Client: The target is the Tat pathway signal sequence domain protein from Phaeobacter italicus, and the binder is a nanobody. The target sequence, which may be one domain of the protein, is below.
Target: MRNSWNILILSLITLAPDLGAAEQKDTGLSIELNSVETIETSCRISFLAENTHSADIGQVVFETVLLDNDQHVDRLMLFDFADLPTGRPRVRQFVLPDLNCAHLGAVLINGAETCLGSDETVLPNQMCTGGLSLTSRTDVELLG
Starting nanobody: EVQLVESGGGLVQAGGSLRLSCVASGITFKYREMAWYRQPPGNERDWVATINGGFPFYADSVKGRFTVSRDNAKNTLYLQMNSLEPEDTATYYCWDQLSDIWGQGTLVTVSS

A model of the two together, with the target as the first chain:
Amino acid sequence: MRNSWNILILSLITLAPDLGAAEQKDTGLSIELNSVETIETSCRISFLAENTHSADIGQVVFETVLLDNDQHVDRLMLFDFADLPTGRPRVRQFVLPDLNCAHLGAVLINGAETCLGSDETVLPNQMCTGGLSLTSRTDVELLG
Amino acid sequence: EVQLVESGGGLVQAGGSLRLSCVASGITFKYREMAWYRQPPGNERDWVATINGGFPFYADSVKGRFTVSRDNAKNTLYLQMNSLEPEDTATYYCWDQLSDIWGQGTLVTVSS
């Protein structure tokens, strides 16, 4: 008779696993292309980034490829995201010179040129490029 | 903190050359996006050139005549201006994208 009550308790425990679905178990960098704004002859692009690793990143520099609306390569640029402390959102802005934002189709994160810890030691490149969560609030795609 | 100080402006005859310098303090440039802008008398500020890591970009009006470069050891951004034209007359400003800080500018006057 006591063992049948333990089975009822186990049935209630099965409802708890659904709470874990809201927390992604993968760690990495979460990067949202938050806005684009044409400023005269240039395009200002803003990212919202968050480091979900358990360790700080002291500097990450992405090699990026800008694609036009026909998916042709426009240019390569480096995006220096600077430091990304664990669990602290950061806004990073860049100016894309000589570009109307309407002509920007996508931003491709092609890799990390630099991936450093808070002590300036070189981290495994996978720490900056592995498990990227890429989203966009704009018509410009963010790929990687 | 970032501070930017331009120098190297002056009066030069058309066809001449100048080299502008922008000395920054408080940072290293290696991966930084930095730019030169200019403001002609009575006009709005115009983009001239950008350096992003090792990638230079130029306005069409200066391509082939101007070269942007930097010395990371000296924290100095350069603008080499060749084949100067009267239309290049402006106050030239150095800009650091990450901090959104401008220098005070250096005047270039190109006489015909």
What does the site look like?

Consultant: Every structure and outcome here is computed, not measured: binding effects are read from modelled complexes and the scores given to their interfaces. Numbering simply runs along each chain, not by an antibody scheme.

The target offers a mostly stranded surface. Its Val61, Leu76, Met77, Leu78, Phe94 and Val95 are greasy, Pro97 sits in a loop, and Glu40, Asp80, Asp98 and Glu113 add negative charge. In the starting model, the binder's Tyr31 (CDR1) packs against target Val61, Leu78, Asp80 and Glu113 and hydrogen-bonds to Thr114. From CDR2, Asn52, Phe55 and Phe57 cover the Met77 region, while Thr50 meets Pro97 beside framework Trp47. From CDR3, Trp95 and Gln97 reach the 93–95 strand. Binder Glu44 and Asp46 lie near target Glu40, and binder Asp60 near target Asp98, all pairs of like charge.

Client: Consider p.Thr28Ile, in CDR1. Does it raise, lower or preserve binding to the target?

Consultant: It preserves it, by prediction, so the incumbent stays as it was. Thr28 has no steady target contact, and Ile28 only grazes target Gln59. Elsewhere, binder Gln97 gains packing on Val95, and Asp46 is no longer close to Glu40. My inference is that a greasy side chain earns little where it meets so little of the target.

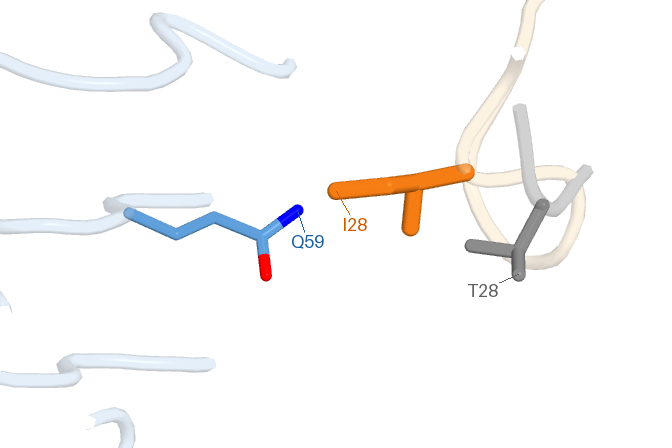
Close-up of p.Thr28Ile, with the old side chain in gray, the new one in orange and target Gln59 in blue. Throughout, dashed lines are the polar contacts of just the one model drawn; the text counts only contacts that most of the models share.

Client: Does p.Gln97Asp, in CDR3, disrupt the binder's association with the target?

Consultant: Yes, the predicted association is severely disrupted, and the incumbent keeps Gln97. That glutamine hydrogen-bonds to the backbone of target Gln93 and packs on Phe94. With Asp97, the model finds no docking arrangement it can trust. A likely factor is charge: Asp97 adds a negative side chain to a binder that already has Glu33 reaching toward the same strand.

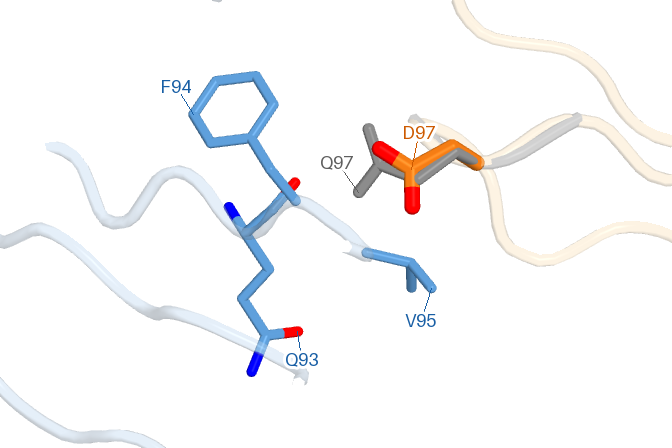
p.Gln97Asp laid onto the earlier design's pose, with target Gln93, Phe94 and Val95.

Client: Is the p.Glu33Val variant, in CDR1, predicted to strengthen or weaken binding?

Consultant: Predicted to weaken it, by a wide margin; Glu33 stays. In the incumbent, Glu33 makes only light contact with target Met77 and Val95, yet the valine variant has no reliable pose. Valine removes both charge and polarity, and the loss of polarity may matter. Such slight contacts don't explain so large a drop.

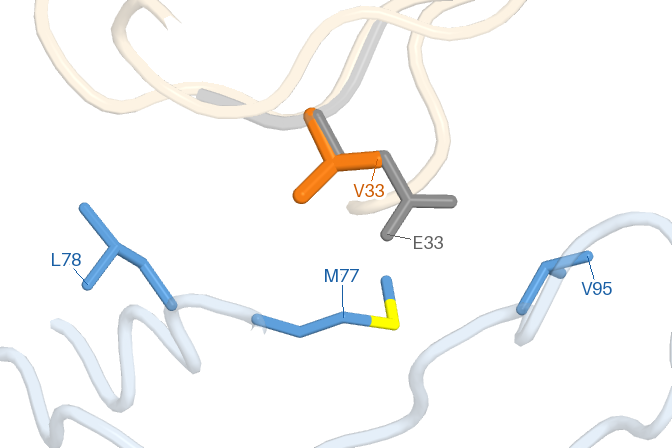
p.Glu33Val laid onto the earlier design's pose, with target Met77, Leu78 and Val95.

Client: Does p.Phe57Trp, in CDR2, make this a better or a worse binder?

Consultant: A much worse binder, according to the predictions, so the incumbent holds. Phe57 packs on target Arg75, Met77 and Pro97. Tryptophan is also aromatic, but the model can't place this variant with confidence. Since aromatic character is kept, the extra size is the plainest suspect, though that remains an inference.

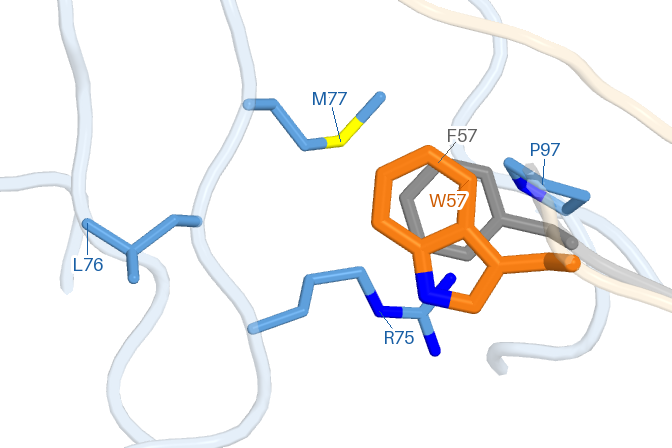
Close-up of p.Phe57Trp, with target Arg75, Leu76, Met77 and Pro97.

Client: Quick sanity check on p.Thr50Ser, also in CDR2: gain, loss or wash?

Consultant: Loss, and a large one in the predictions; Thr50 remains. Thr50 packs on target Pro97. Serine keeps the hydroxyl but lacks threonine's methyl group, so the variant probably gives up some greasy contact with the proline. That is a small change for a mutation that costs the model its confident pose, and the contacts don't account for the scale.

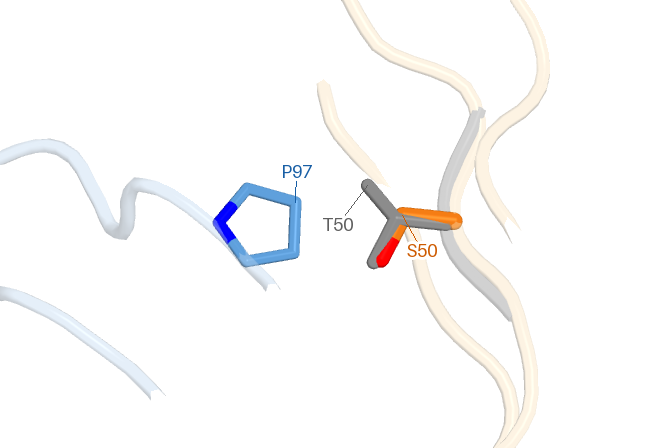
p.Thr50Ser laid onto the earlier design's pose, with target Pro97.

Client: True or false: with p.Tyr31Lys, in CDR1, the binder no longer binds the target as well as the incumbent.

Consultant: True; it is predicted to bind far less well, and Tyr31 is retained. The tyrosine combines packing on Val61, Leu78, Asp80 and Glu113 with a hydrogen bond to Thr114. Lysine might seem suited to the acidic Asp80 and Glu113, but no dependable pose emerges. I infer that positive charge doesn't make up for the missing aromatic ring.

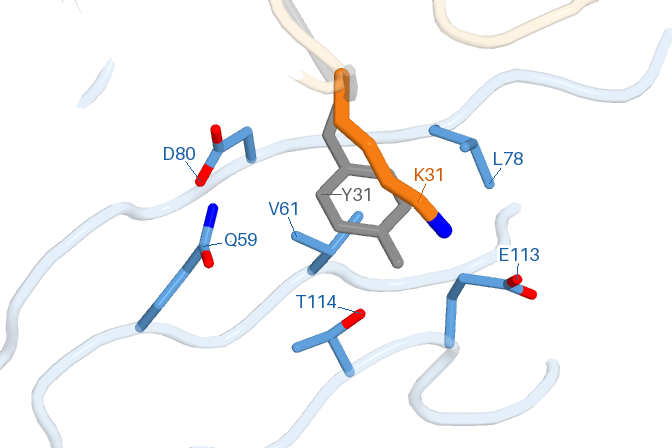
p.Tyr31Lys laid onto the earlier design's pose, with target Gln59, Val61, Leu78, Asp80, Glu113 and Thr114.

Client: Back to position 33 with p.Glu33Phe. Does it raise, lower or preserve binding?

Consultant: It lowers predicted binding sharply, and the incumbent is unchanged. Glu33 only brushes target Met77 and Val95, so a large aromatic could in principle cover more of them. Instead, the modelled complex loses its definition. Like valine, phenylalanine has no polar group in its side chain, which may be the shared problem.

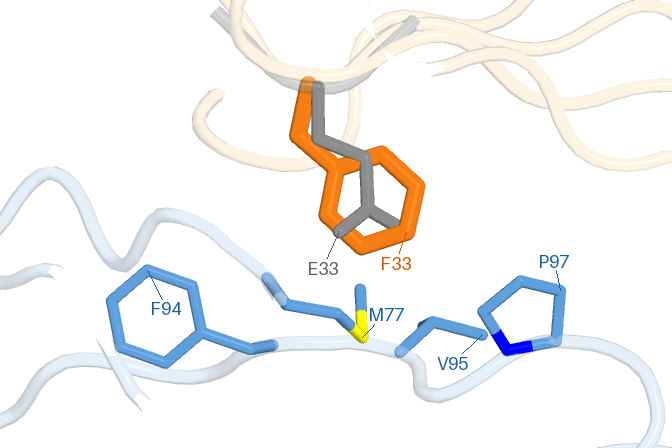
p.Glu33Phe laid onto the earlier design's pose, with target Met77, Phe94, Val95 and Pro97.

Client: And p.Glu33Gln: does it disrupt association with the target?

Consultant: No, association is promoted in the predictions, and this variant becomes the incumbent. Gln33 now hydrogen-bonds to the backbone of target Val95, which Glu33 only touched. Around it, binder Arg32 forms a salt bridge with Asp80, and Gln97 adds both packing on Val95 and a hydrogen bond to its backbone. Phe57 loses its packing on Met77. Glutamine drops the negative charge but stays polar, which plausibly suits this spot.

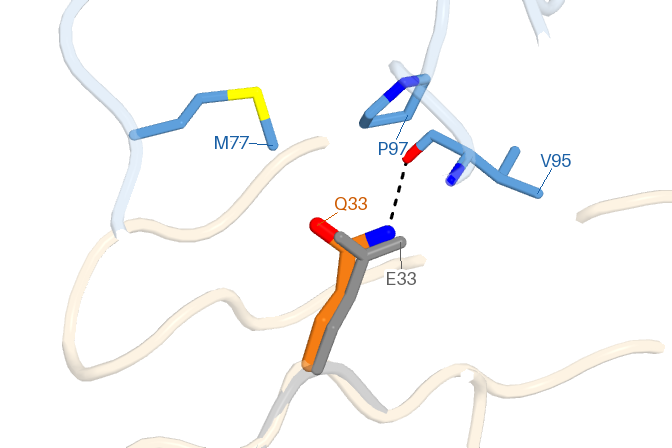
Close-up of p.Glu33Gln, with target Met77, Val95 and Pro97.

Client: With Gln33 in place, is the p.Tyr31Ser variant predicted to strengthen or weaken binding?

Consultant: Predicted to weaken it greatly; the incumbent keeps Tyr31. Here the tyrosine packs on target Val61 and Glu113 and hydrogen-bonds to Thr114. Serine retains a hydroxyl, but the variant yields no believable pose. The likely reason is the lost ring, since serine is too small to cover the same surface.

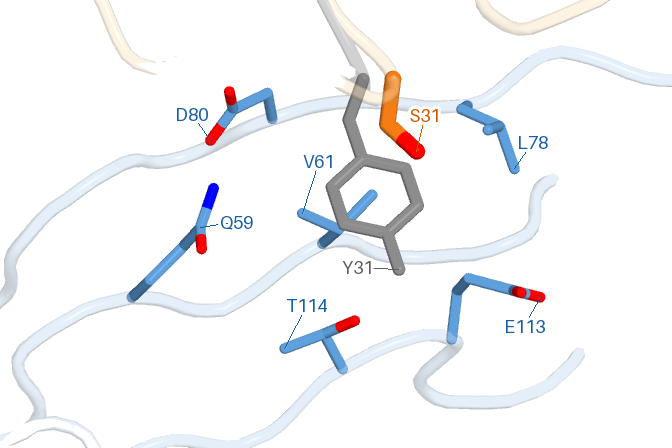
p.Tyr31Ser laid onto the earlier design's pose, with target Gln59, Val61, Leu78, Asp80, Glu113 and Thr114.

Client: Does p.Asn52Arg, in CDR2, make a better or a worse binder?

Consultant: A far worse one, as modelled, and Asn52 stays. Asn52 packs on target Met77 and Leu78 and hydrogen-bonds to the backbone of Leu78. With arginine, the binder's placement becomes uncertain. Arginine is much longer and carries a positive charge, so it probably fits poorly where a compact, neutral side chain was working.

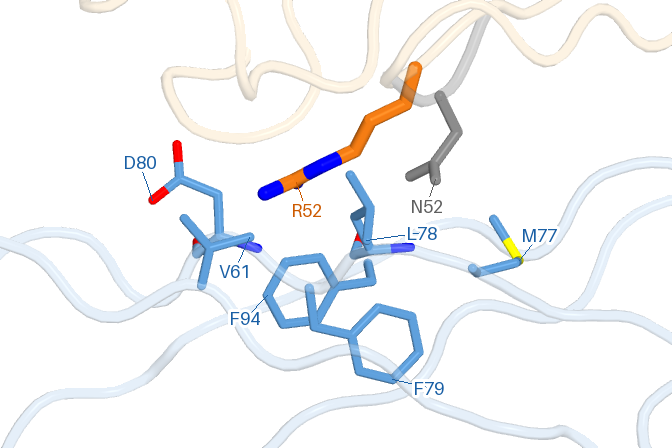
p.Asn52Arg laid onto the earlier design's pose, with target Val61, Met77, Leu78, Phe79, Asp80 and Phe94.

Client: Sanity check on p.Gln97Leu, in CDR3: gain, loss or wash?

Consultant: Loss, predicted to be large, so Gln97 remains. In this incumbent, Gln97 hydrogen-bonds to the backbone of target Gln93 and Val95 while packing on Phe94 and Val95. Leucine could still offer greasy contact, but its side chain can't hydrogen-bond, and the model has no firm pose for it. Losing that polarity is the probable cost.

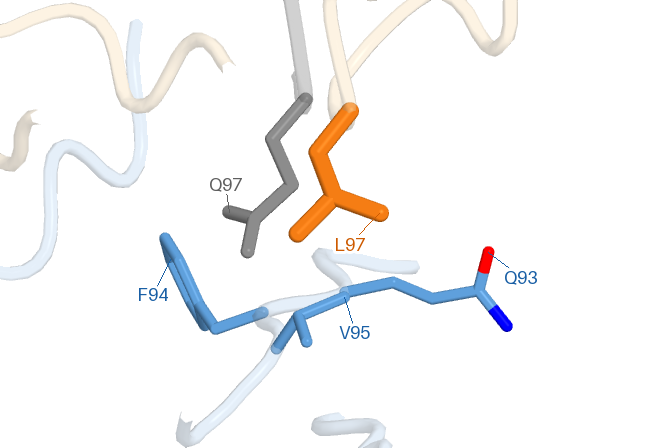
Close-up of p.Gln97Leu, with target Gln93, Phe94 and Val95.

Client: Now p.Gln97Asp again, this time beside Gln33. True or false: the binder no longer binds the target as well as the incumbent.

Consultant: False; it is now predicted to bind far better, and Asp97 joins Gln33 in the new incumbent. Asp97 keeps the packing on target Phe94 and Val95 and the hydrogen bond to Val95's backbone, giving up the one to Gln93. Nearby, binder Leu98 gains packing on Phe94. The same mutation failed beside Glu33. One reading is that Asp97 is tolerated once that neighboring negative charge is gone.

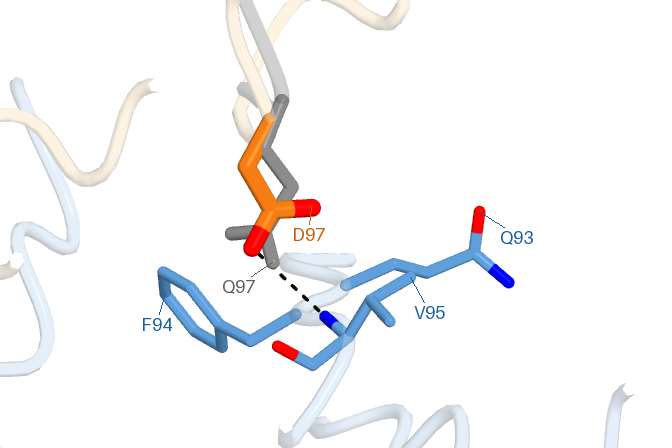
Close-up of p.Gln97Asp, with target Gln93, Phe94 and Val95.

Client: Consider p.Thr50Asp, in CDR2. Does it raise, lower or preserve binding?

Consultant: It lowers it drastically, by prediction, and the incumbent retains Thr50. The threonine's contact is its packing on target Pro97; the aspartate variant has no pose worth relying on. Like serine, aspartate lacks the methyl group, and it puts a charge where the partner is a greasy proline. That mismatch is a reasonable inference.

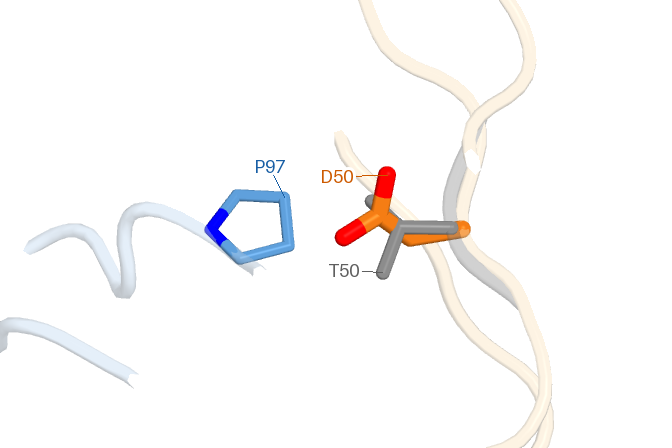
p.Thr50Asp laid onto the earlier design's pose, with target Pro97.

Client: Does p.Asn52Ser disrupt association with the target?

Consultant: Yes, association is predicted to be disrupted, plainly but not drastically, so Asn52 stays. Ser52 still packs on target Met77 and hydrogen-bonds to the backbone of Leu78, but it no longer packs on Leu78. Binder Phe55 picks up Leu78 and Phe57 picks up Met77, without rescuing the ranking. Serine's smaller size probably leaves this spot less well filled.

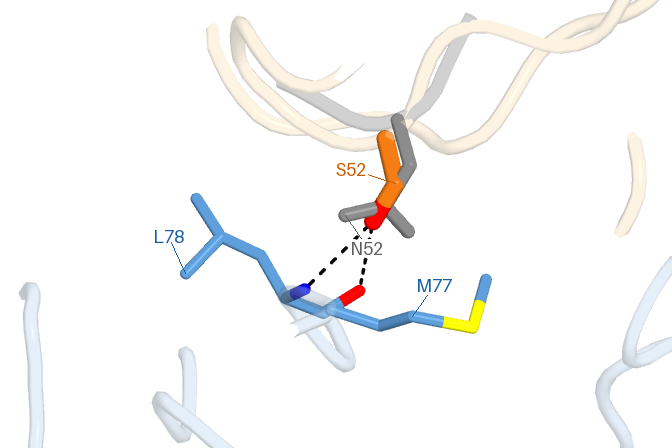
Close-up of p.Asn52Ser, with target Met77 and Leu78.

Client: Is the p.Tyr31Asp variant, in CDR1, predicted to strengthen or weaken binding?

Consultant: Predicted to weaken it severely; the incumbent stands. Tyr31 packs on target Val61, Leu78 and Glu113 and hydrogen-bonds to Thr114. Aspartate loses the ring, as lysine and serine did, and the docking again becomes unreliable. Its negative charge, near target Glu113, is unlikely to help.

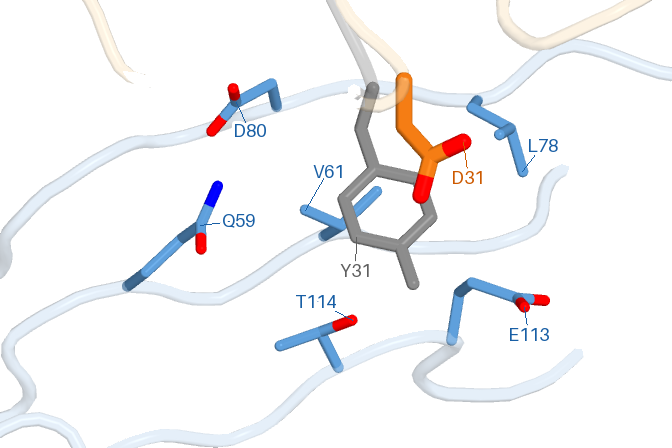
p.Tyr31Asp laid onto the earlier design's pose, with target Gln59, Val61, Leu78, Asp80, Glu113 and Thr114.

Client: Which design is the overall best, then?

Consultant: The one carrying p.Glu33Gln + p.Gln97Asp, predicted to bind far better than the start, with a confident modelled interface.
Final design: EVQLVESGGGLVQAGGSLRLSCVASGITFKYRQMAWYRQPPGNERDWVATINGGFPFYADSVKGRFTVSRDNAKNTLYLQMNSLEPEDTATYYCWDDLSDIWGQGTLVTVSS

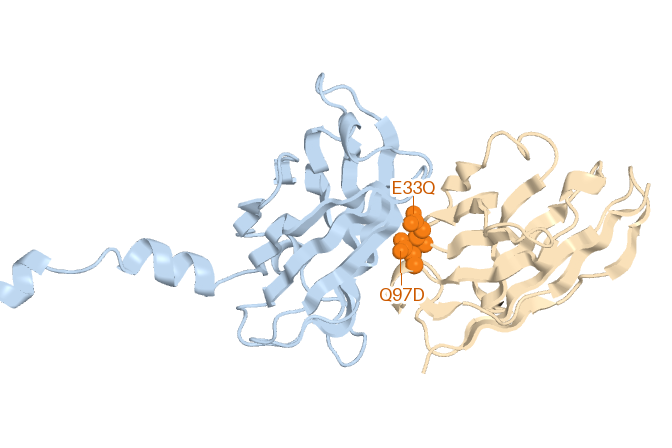
The whole final complex, with the target in pale blue, the binder in pale orange and the side chains that differ from the start as orange spheres.

Client: What does this target want from a binder?

Consultant: The predictions favor an aromatic tyrosine at position 31, against Val61, Leu78 and Glu113 with a hydrogen bond to Thr114; lysine, serine and aspartate all fail there. Position 33 favors a neutral, polar side chain: glutamine reaches Val95's backbone, while valine and phenylalanine fare badly.

Position 97 needs a polar side chain for the same strand, but context matters. Aspartate does well beside Gln33 and poorly beside Glu33, so those two positions are best chosen together. Leucine fails there even with Gln33.

In CDR2, keep threonine at 50 against Pro97, since serine and aspartate both lose heavily. Keep asparagine at 52, where serine is too small and arginine probably too large and charged. Keep phenylalanine at 57 rather than the bulkier tryptophan. Position 28 matters little, at least for isoleucine.

Trp47 on Pro97 and Asp98, Arg32 with Asp80, Trp95 on Val95, and Leu98 on Asp80 and Phe94 complete the modelled interface, though none of them was varied. Binder Glu44 still sits near target Glu40, an untested like-charge pair. The general caution is to avoid adding negative charge near this acidic surface unless, as with Asp97, the surrounding residues allow it.